# Editing a nanobody against a UPF0102 protein

The surface covered by this nanobody combined strands, helices and loops, with leucine and aromatic side chains bordered by charged ones. It belonged to the UPF0102 protein HMPREF9709_00868 from Tissierellia. All structures, and all verdicts on whether an edit strengthened, weakened or preserved binding, were computed rather than measured.

Target sequence: MSNETKVTGRLGEEIASKFLKKHGYTILERNFTTNFAEADIIALYDDTIVIVEVKTRKNFEYTSASQSVNNIKQVKLKNLGLYYIDKWRLYDYNLRFDIIECYWQIKKINHIINAF

Starting nanobody: QVQLVESGGGLVQAGGSLRLSCAASGRSISVYPVGWFRQAPGKEREFVAAITRFGGSTYYADSVKGRFTISRDNAKNTVYLQMNSLKPEDTAVYYCAAGLDDDGDLRDPNSYDYWGQGTQVTVSS

Co-folded model of the target and the binder:
């Protein structure tokens, strides 16, 4: 994996973080890691804890705006979300899973709320 | 949304101690930084202490360092201010505040979204 690919990935997460902040989200975690999963961003929006997967793409050539996170990763992220709720006793918050797609060549962000 | 209620204030002799509590209701405040501020009559509200979300770091005004300790008990949804070696100049109404962005200035009262109604602390000589 090239240094340019790694930089693009970090840039995508930074762009997603700034996008979320601009739209009223508070960033709670970046790259939060457990022994079974890693969340790119964990954010707070009103009464909802949002686990965000960030996908960085050069361009979209008219495929669907998003591909689903595969089923195995969905289960892992759902378990991570429950772990996070229990860790901080956030039982009165809702839990939501979003995808943010960053298309860096065309400078477009697609925020898919409740993606899974 | 979040409601904050301070308690534990009162009259105490100089050199004494008090523990203030900031009890939250409505939802868990573990995701919010919490600050304590105070206001004496005729003066501006001033920063006393703050604790980051989840309890990671603490900050204090120079005038209270070494005497006051802020802490949080997320299981009780409560933040505490332990005040030791109290002085007459600590006399004020003490307010807790919560709910700002990570990038906010924890010492700036305008950076907080939720405020309690205050509890009076009076330190006699």
């Amino acid at each position: 994996m090239s240094n340019e690919t790694k930089v693009t990935g970090r840039l995508g997460e930074e762009i997603a973080s700034k996008f979320l902040k601009k739209h009223g989200y508070t960033i709670l975690e970046r790259n939060f890691t457990t022994n079974f999963a890693e969340a790119d961003i964990i954010a707070l929006y009103d009464d909802t804890i949002v686990i965000v997967e960030v996908k960085t793409r050069k361009n979209f050539e008219y495929t669907s705006a998003s591909q689903s996170v595969n089923n195995i990763k969905q289960v892992k992220l759902k378990n991570l979300g429950l772990y996070y709720i229990d860790k901080w006793r956030l039982y009165d918050y809702n839990l939501r899973f979003d995808i943010i797609e960053c298309y860096w060549q065309i400078k477009k962000i697609n925020h898919i709320i409740n993606a899974f | 949304q979040v409601q904050l209620v301070e308690s534990g204030g009162g009259l105490v002799q100089a050199g004494g101690s008090l523990r203030l509590s900031c009890a939250a209701s409505g939802r868990s405040i573990s995701v919010y930084p919490v600050g304590w501020f105070r206001q004496a009559p005729g003066k501006e509200r001033e920063f006393v202490a703050a604790i980051t979300r989840f309890g990671g770091s603490t900050y204090y005004a120079d005038s209270v360092k070494g005497r006051f300790t802020i802490s949080r008990d997320n299981a009780k949804n409560t933040v505490y201010l332990q005040m030791n070696s109290l002085k007459p100049e600590d006399t004020a109404v003490y307010y807790c505040a919560a709910g700002l962005d990570d990038d906010g200035d924890l010492r700036d009262p305008n950076s907080y979204d939720y405020w309690g109604q205050g509890t009076q602390v009076t330190v006699s000589s």

Numbering runs sequentially along each chain, with no antibody scheme. Each trial edited the best nanobody so far, called the template.

## Trial 1

In CDR1, Ser28 was changed to Thr and Val31 to Ile. The serine's backbone had hydrogen-bonded to target Asp92 and Tyr93, while the valine packed against target Leu28, Leu44, Leu90 and Tyr93. Predicted affinity rose above that of the starting design, and the variant became the template.

Thr28 kept the backbone bonds and added hydrogen bonds to target Asp92 and the Arg89 backbone. Ile31 packed on the same hydrophobic patch, apart from Leu28 in this model. Either the added bonds or the larger nonpolar side chain could have helped.

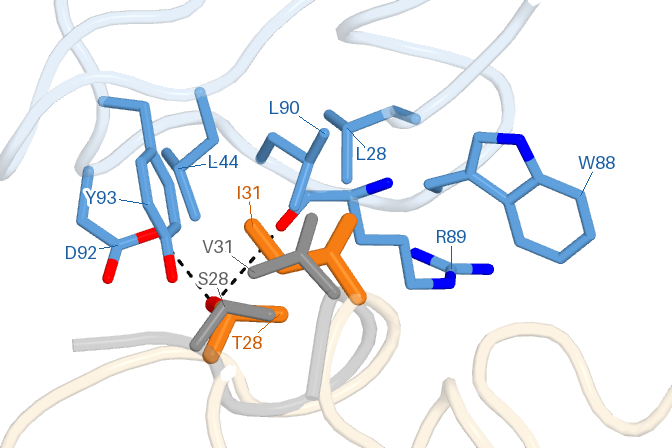
Ser28 to Thr and Val31 to Ile near target Leu44, Leu90, Asp92 and Tyr93, with old side chains gray, new ones orange and target residues blue. In every panel, a dashed line is a polar contact in that particular model; the discussion ignores those that don't recur across predictions.

## Trial 2

Arg53 in CDR2, which lay against target strand residue Leu28, was changed to Tyr. For predicted binding, this was very harmful. No reliable pose emerged, perhaps because a rigid ring could not follow the path of arginine's flexible chain.

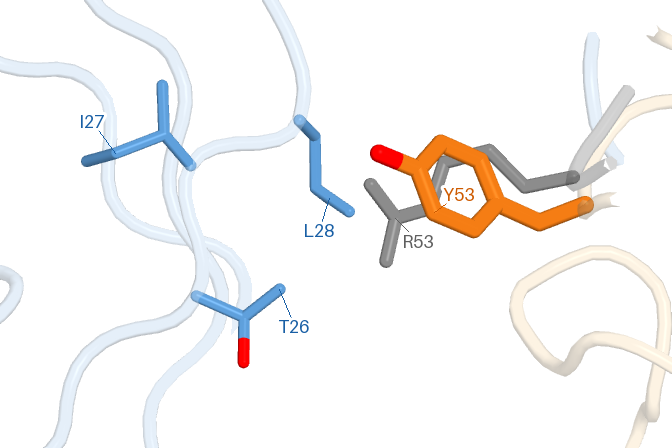
Arg53 to Tyr beside target Thr26, Ile27 and Leu28.

## Trial 3

Arg53 was changed to Asp and its neighbour Phe54 to Leu. They had packed on target Leu28 and Trp88, respectively. The computation placed the pair far below the template, without a dependable pose. Shortening, charge reversal and loss of an aromatic ring were all possible causes.

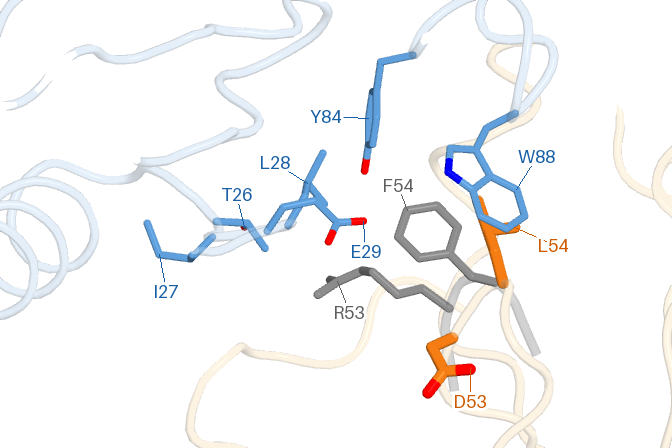
Arg53 to Asp and Phe54 to Leu, laid onto the earlier pose near target Leu28 and Trp88.

## Trial 4

In CDR3, Leu100 was changed to Pro and Asp101 to Asn. The leucine had grazed target Thr26, and the aspartate had no lasting contact. Predicted affinity stood above the template's, and both edits were kept.

Pro100 brushed target Thr26 and Leu44, and Asn101 brushed Thr26. Such light contacts explained little, although a stiffer loop or the removal of a negative charge may have contributed.

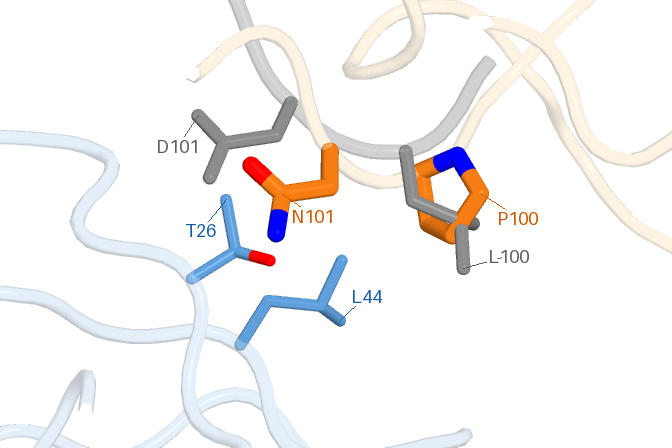
Leu100 to Pro and Asp101 to Asn near target Thr26 and Leu44.

## Trial 5

Phe54, packed against target helix residue Trp88, was changed to Tyr. The edit was predicted to benefit binding and was carried forward.

Tyr54 retained that packing and both packed against and hydrogen-bonded to target Glu29 and Tyr84. Binder Ser30 also gained packing on Trp88. The added hydroxyl probably found polar partners while the ring continued to cover nonpolar surface.

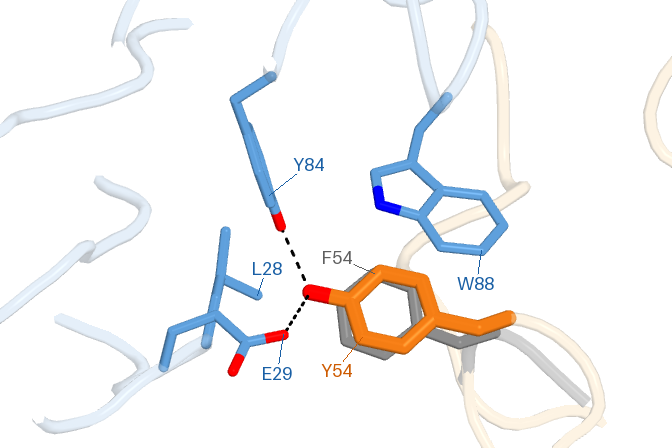
Phe54 to Tyr among target Glu29, Tyr84 and Trp88.

## Trial 6

Ile31 was changed to Arg and Pro100 to Asn. In this template the isoleucine rested on target Leu28, Leu44, Leu90 and Tyr93, while the proline skimmed Thr26 and Leu44. Modelling ranked the variant far below the template and could not place it confidently. Burying a charge among leucines was a plausible cost, though neither edit was tested alone.

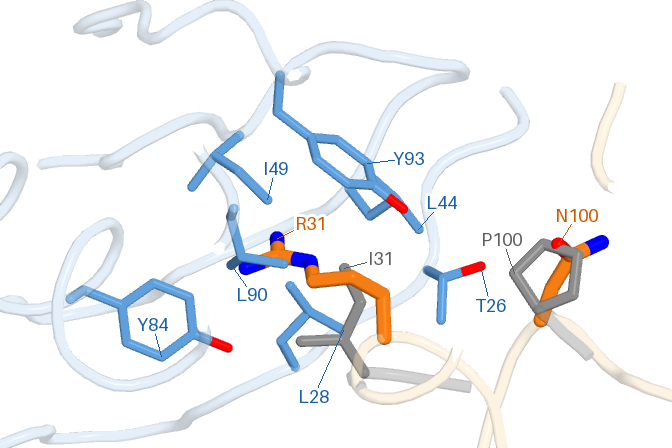
Ile31 to Arg and Pro100 to Asn, laid onto the earlier pose near target Thr26, Leu28, Leu44 and Leu90.

## Trial 7

Thr28 was changed to Tyr and Tyr54 to Ile. The threonine had packed on target Leu90 and bonded to Asp92 and Tyr93, while the tyrosine engaged Glu29, Tyr84 and Trp88. Expected affinity fell far below the template's, and the pose was uncertain. Crowding at position 28, lost hydrogen bonds at 54, or both might have been responsible.

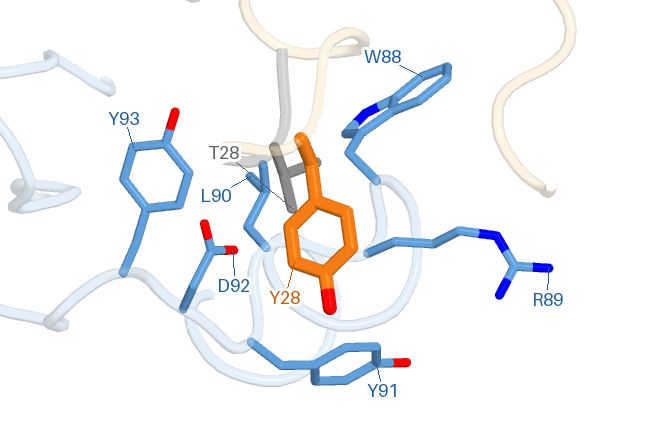
Thr28 to Tyr, laid onto the earlier pose near target Leu90, Asp92 and Tyr93.

## Trial 8

Thr28, nestled against the target's Leu90 to Tyr93 loop, was changed to Lys. Tyr32, in light contact with target Leu44 and Tyr93, became Met. Together the edits were very damaging to predicted binding and left no convincing pose. Lysine might have complemented target Asp92 in charge, but its length may have suited the site poorly. Methionine's share was unresolved.

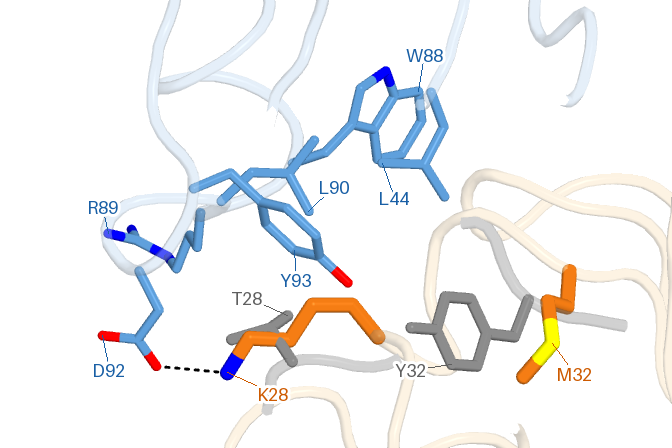
Thr28 to Lys and Tyr32 to Met near target Leu44, Asp92 and Tyr93.

## Trial 9

Ser111, a CDR3 residue without persistent target contact, was changed to Ile. The prediction put this variant above the template, which it replaced. Ile111 made no persistent contact either, so the interface did not explain the gain.

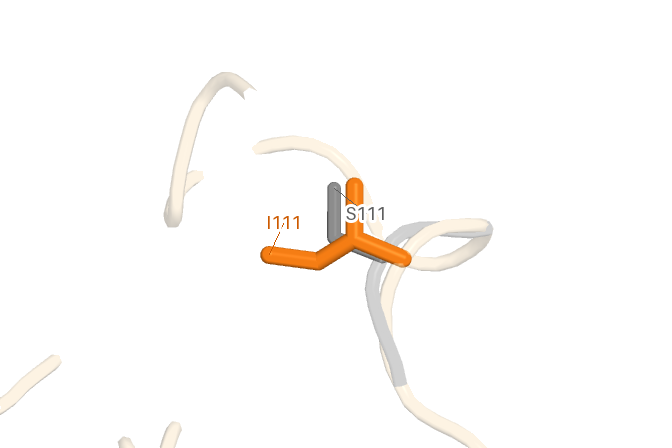
Ser111 to Ile, with no target residue close enough to be drawn.

## Trial 10

Tyr32 was changed to Lys and Tyr54 to Val. The first had grazed target Leu44 and Tyr93, and the second had engaged Glu29, Tyr84 and Trp88. Computed affinity stood far below the template's.

Neither replacement held a steady contact, and binder Asp103 lost its packing on target Lys21. Binder Ile31 reached target Trp88, Arg53 bonded to the target's Leu28 backbone, and Asn101 packed on target Thr26. These gains apparently could not offset the losses.

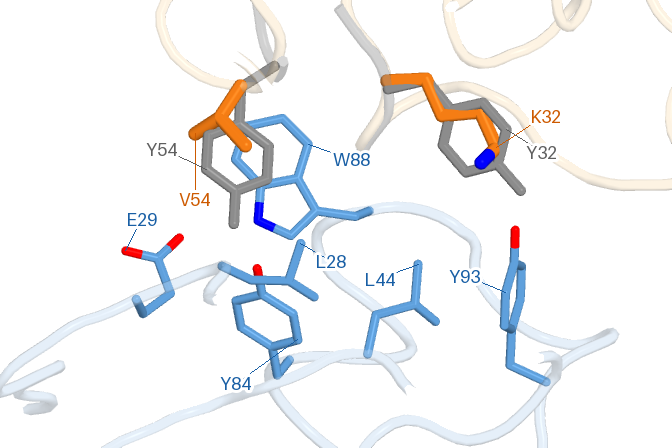
Tyr32 to Lys and Tyr54 to Val near target Glu29, Leu44, Tyr84 and Trp88.

## Trial 11

Ile31, seated on target Leu28, Leu44, Leu90 and Tyr93, was changed to Gly. The predicted effect on binding was severely harmful, and no trustworthy pose remained. Removing the side chain probably left the hydrophobic patch uncovered and may have loosened CDR1.

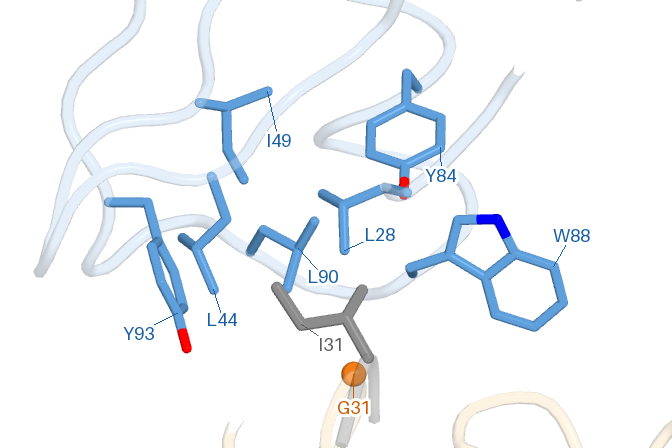
Ile31 to Gly, laid onto the earlier pose near target Leu28, Leu44, Leu90 and Tyr93.

## Trial 12

Tyr54, the partner of target Glu29, Tyr84 and Trp88, was changed to Leu. The calculation placed it far below the template.

Leu54 kept only the Trp88 packing. Binder Arg53 gained a hydrogen bond to the target's Ile27 backbone, but binder Asp103 lost its salt bridge and packing with target Lys21. Hydrophobicity alone seemed insufficient at position 54.

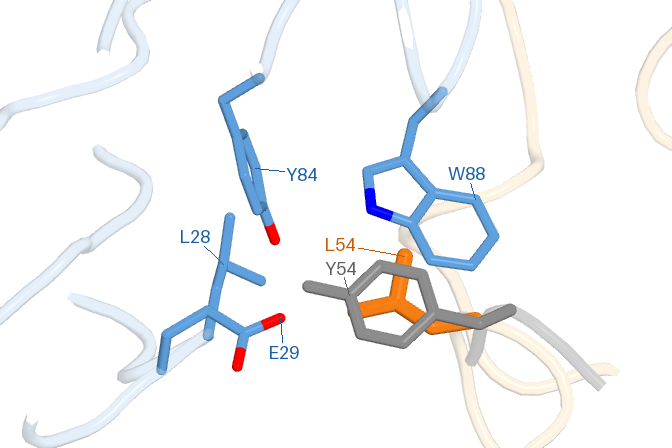
Tyr54 to Leu near target Glu29, Tyr84 and Trp88.

## Trial 13

Arg27 in CDR1 was changed to Tyr and Arg53 to His. Arg27 had formed a salt bridge with target Asp46 and packed on Asp47 and Tyr93, while Arg53 lay on Leu28. Predicted affinity dropped far below the template's, with no secure pose. Both edits traded a long, positive side chain for a largely neutral ring, and either could have been costly.

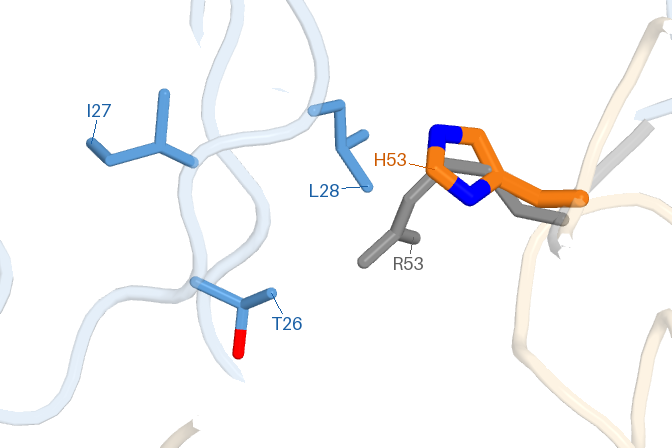
Arg53 to His, laid onto the earlier pose near target Thr26, Ile27 and Leu28.

## Trial 14

Arg27, paired with target Asp46 and lying against Asp47 and Tyr93, was changed to His alone. For modelled binding, this was very harmful, and the nanobody could not be placed reliably. Histidine is shorter and mostly uncharged at neutral pH, so it probably could not sustain the salt bridge.

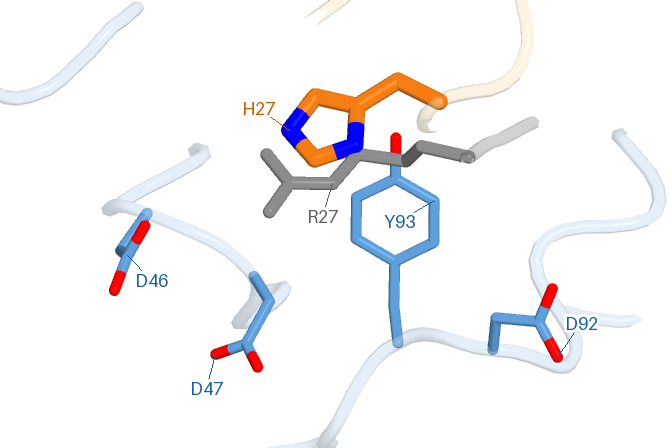
Arg27 to His near target Asp46, Asp47 and Tyr93.

## Trial 15

Ser30 in CDR1, hydrogen-bonded to the backbone of target Trp88, was changed to Thr. The prediction placed it about level with the template, which retained serine.

Thr30 packed on Trp88 without that bond. Binder Thr28 lost its bond to the target's Arg89 backbone, and Tyr54 its packing on target Glu29. Packing by the added methyl group may have balanced these losses.

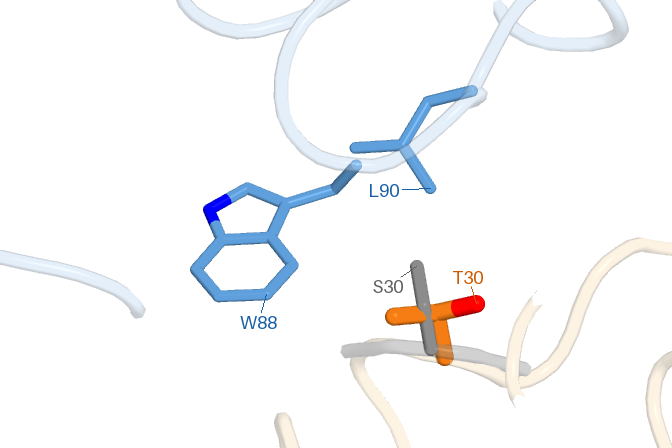
Ser30 to Thr beside target Trp88 and Leu90.

## Trial 16

Tyr54, which bridged target Glu29, Tyr84 and Trp88, was changed to Ile alone. Expected affinity stood far below the template's.

Ile54 merely brushed target Leu28. Binder Ile31 gained packing on target Trp88 and Arg53 bonded to the target's Ile27 backbone, while Asp103 lost packing on target Lys21. Like leucine and valine, isoleucine lacked the ring and hydroxyl that apparently suited this site.

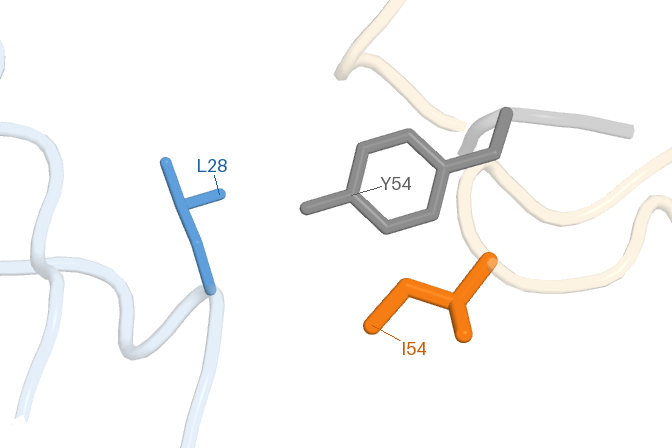
Tyr54 to Ile near target Leu28, with the old binder laid onto the new pose.

## Trial 17

Arg27, the salt-bridge partner of target Asp46, was changed to His, and Asp102 in CDR3, which grazed target Ile27, to Pro. The combination was predicted to harm binding greatly and gave no credible pose. Histidine alone had done likewise, so proline offered no evident rescue and its own effect remained unknown.

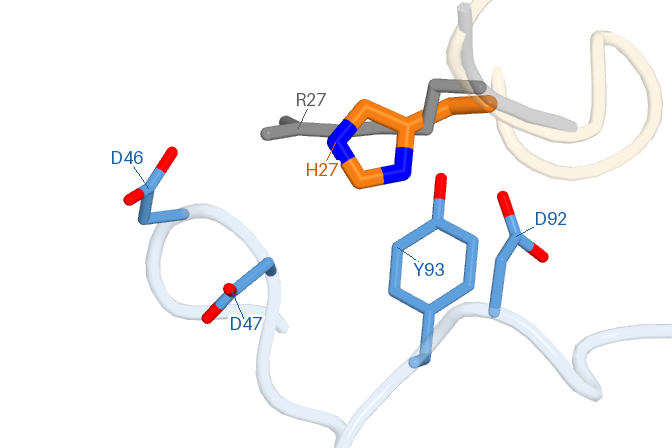
Arg27 to His, laid onto the earlier pose near target Asp46, Asp47 and Tyr93.

## The final design and what the target favors

The best design was the template from trial 9, carrying Thr28, Ile31, Tyr54, Pro100, Asn101 and Ile111. Its predicted binding was far better than the starting nanobody's, and its interface was modelled with confidence.

Final nanobody: QVQLVESGGGLVQAGGSLRLSCAASGRTISIYPVGWFRQAPGKEREFVAAITRYGGSTYYADSVKGRFTISRDNAKNTVYLQMNSLKPEDTAVYYCAAGPNDDGDLRDPNIYDYWGQGTQVTVSS

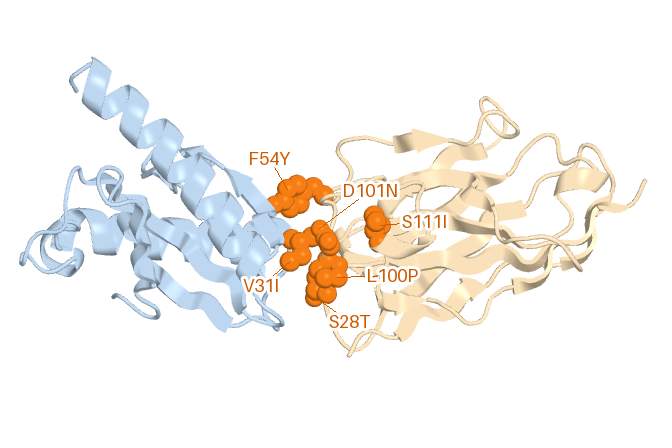
The final complex, with the target pale blue, the binder pale orange and side chains that differ from the start as orange spheres.

The predictions favored an interface carried mainly by CDR1 and CDR2. Binder position 27 called for a long, positive arginine against target Asp46, and position 31 for a branched hydrophobic residue over target Leu28, Leu44, Leu90 and Tyr93. Position 54 preferred tyrosine, with a ring for target Trp88 and a hydroxyl for Glu29 and Tyr84. Arginine was best retained at 53, against target Leu28.

Small hydroxyl-bearing side chains suited positions 28 and 30, although position 28 was only ever edited alongside another. Binder Asp103 paired with target Lys21, and framework Ala75 packed on target Arg89, but neither was varied. The CDR3 edits that were kept had little or no direct contact.

The predictions argued most clearly against histidine at 27, glycine at 31, tyrosine at 53 and aliphatic residues at 54. Paired edits also cautioned, less directly, against large side chains at 28 and a charge at 31.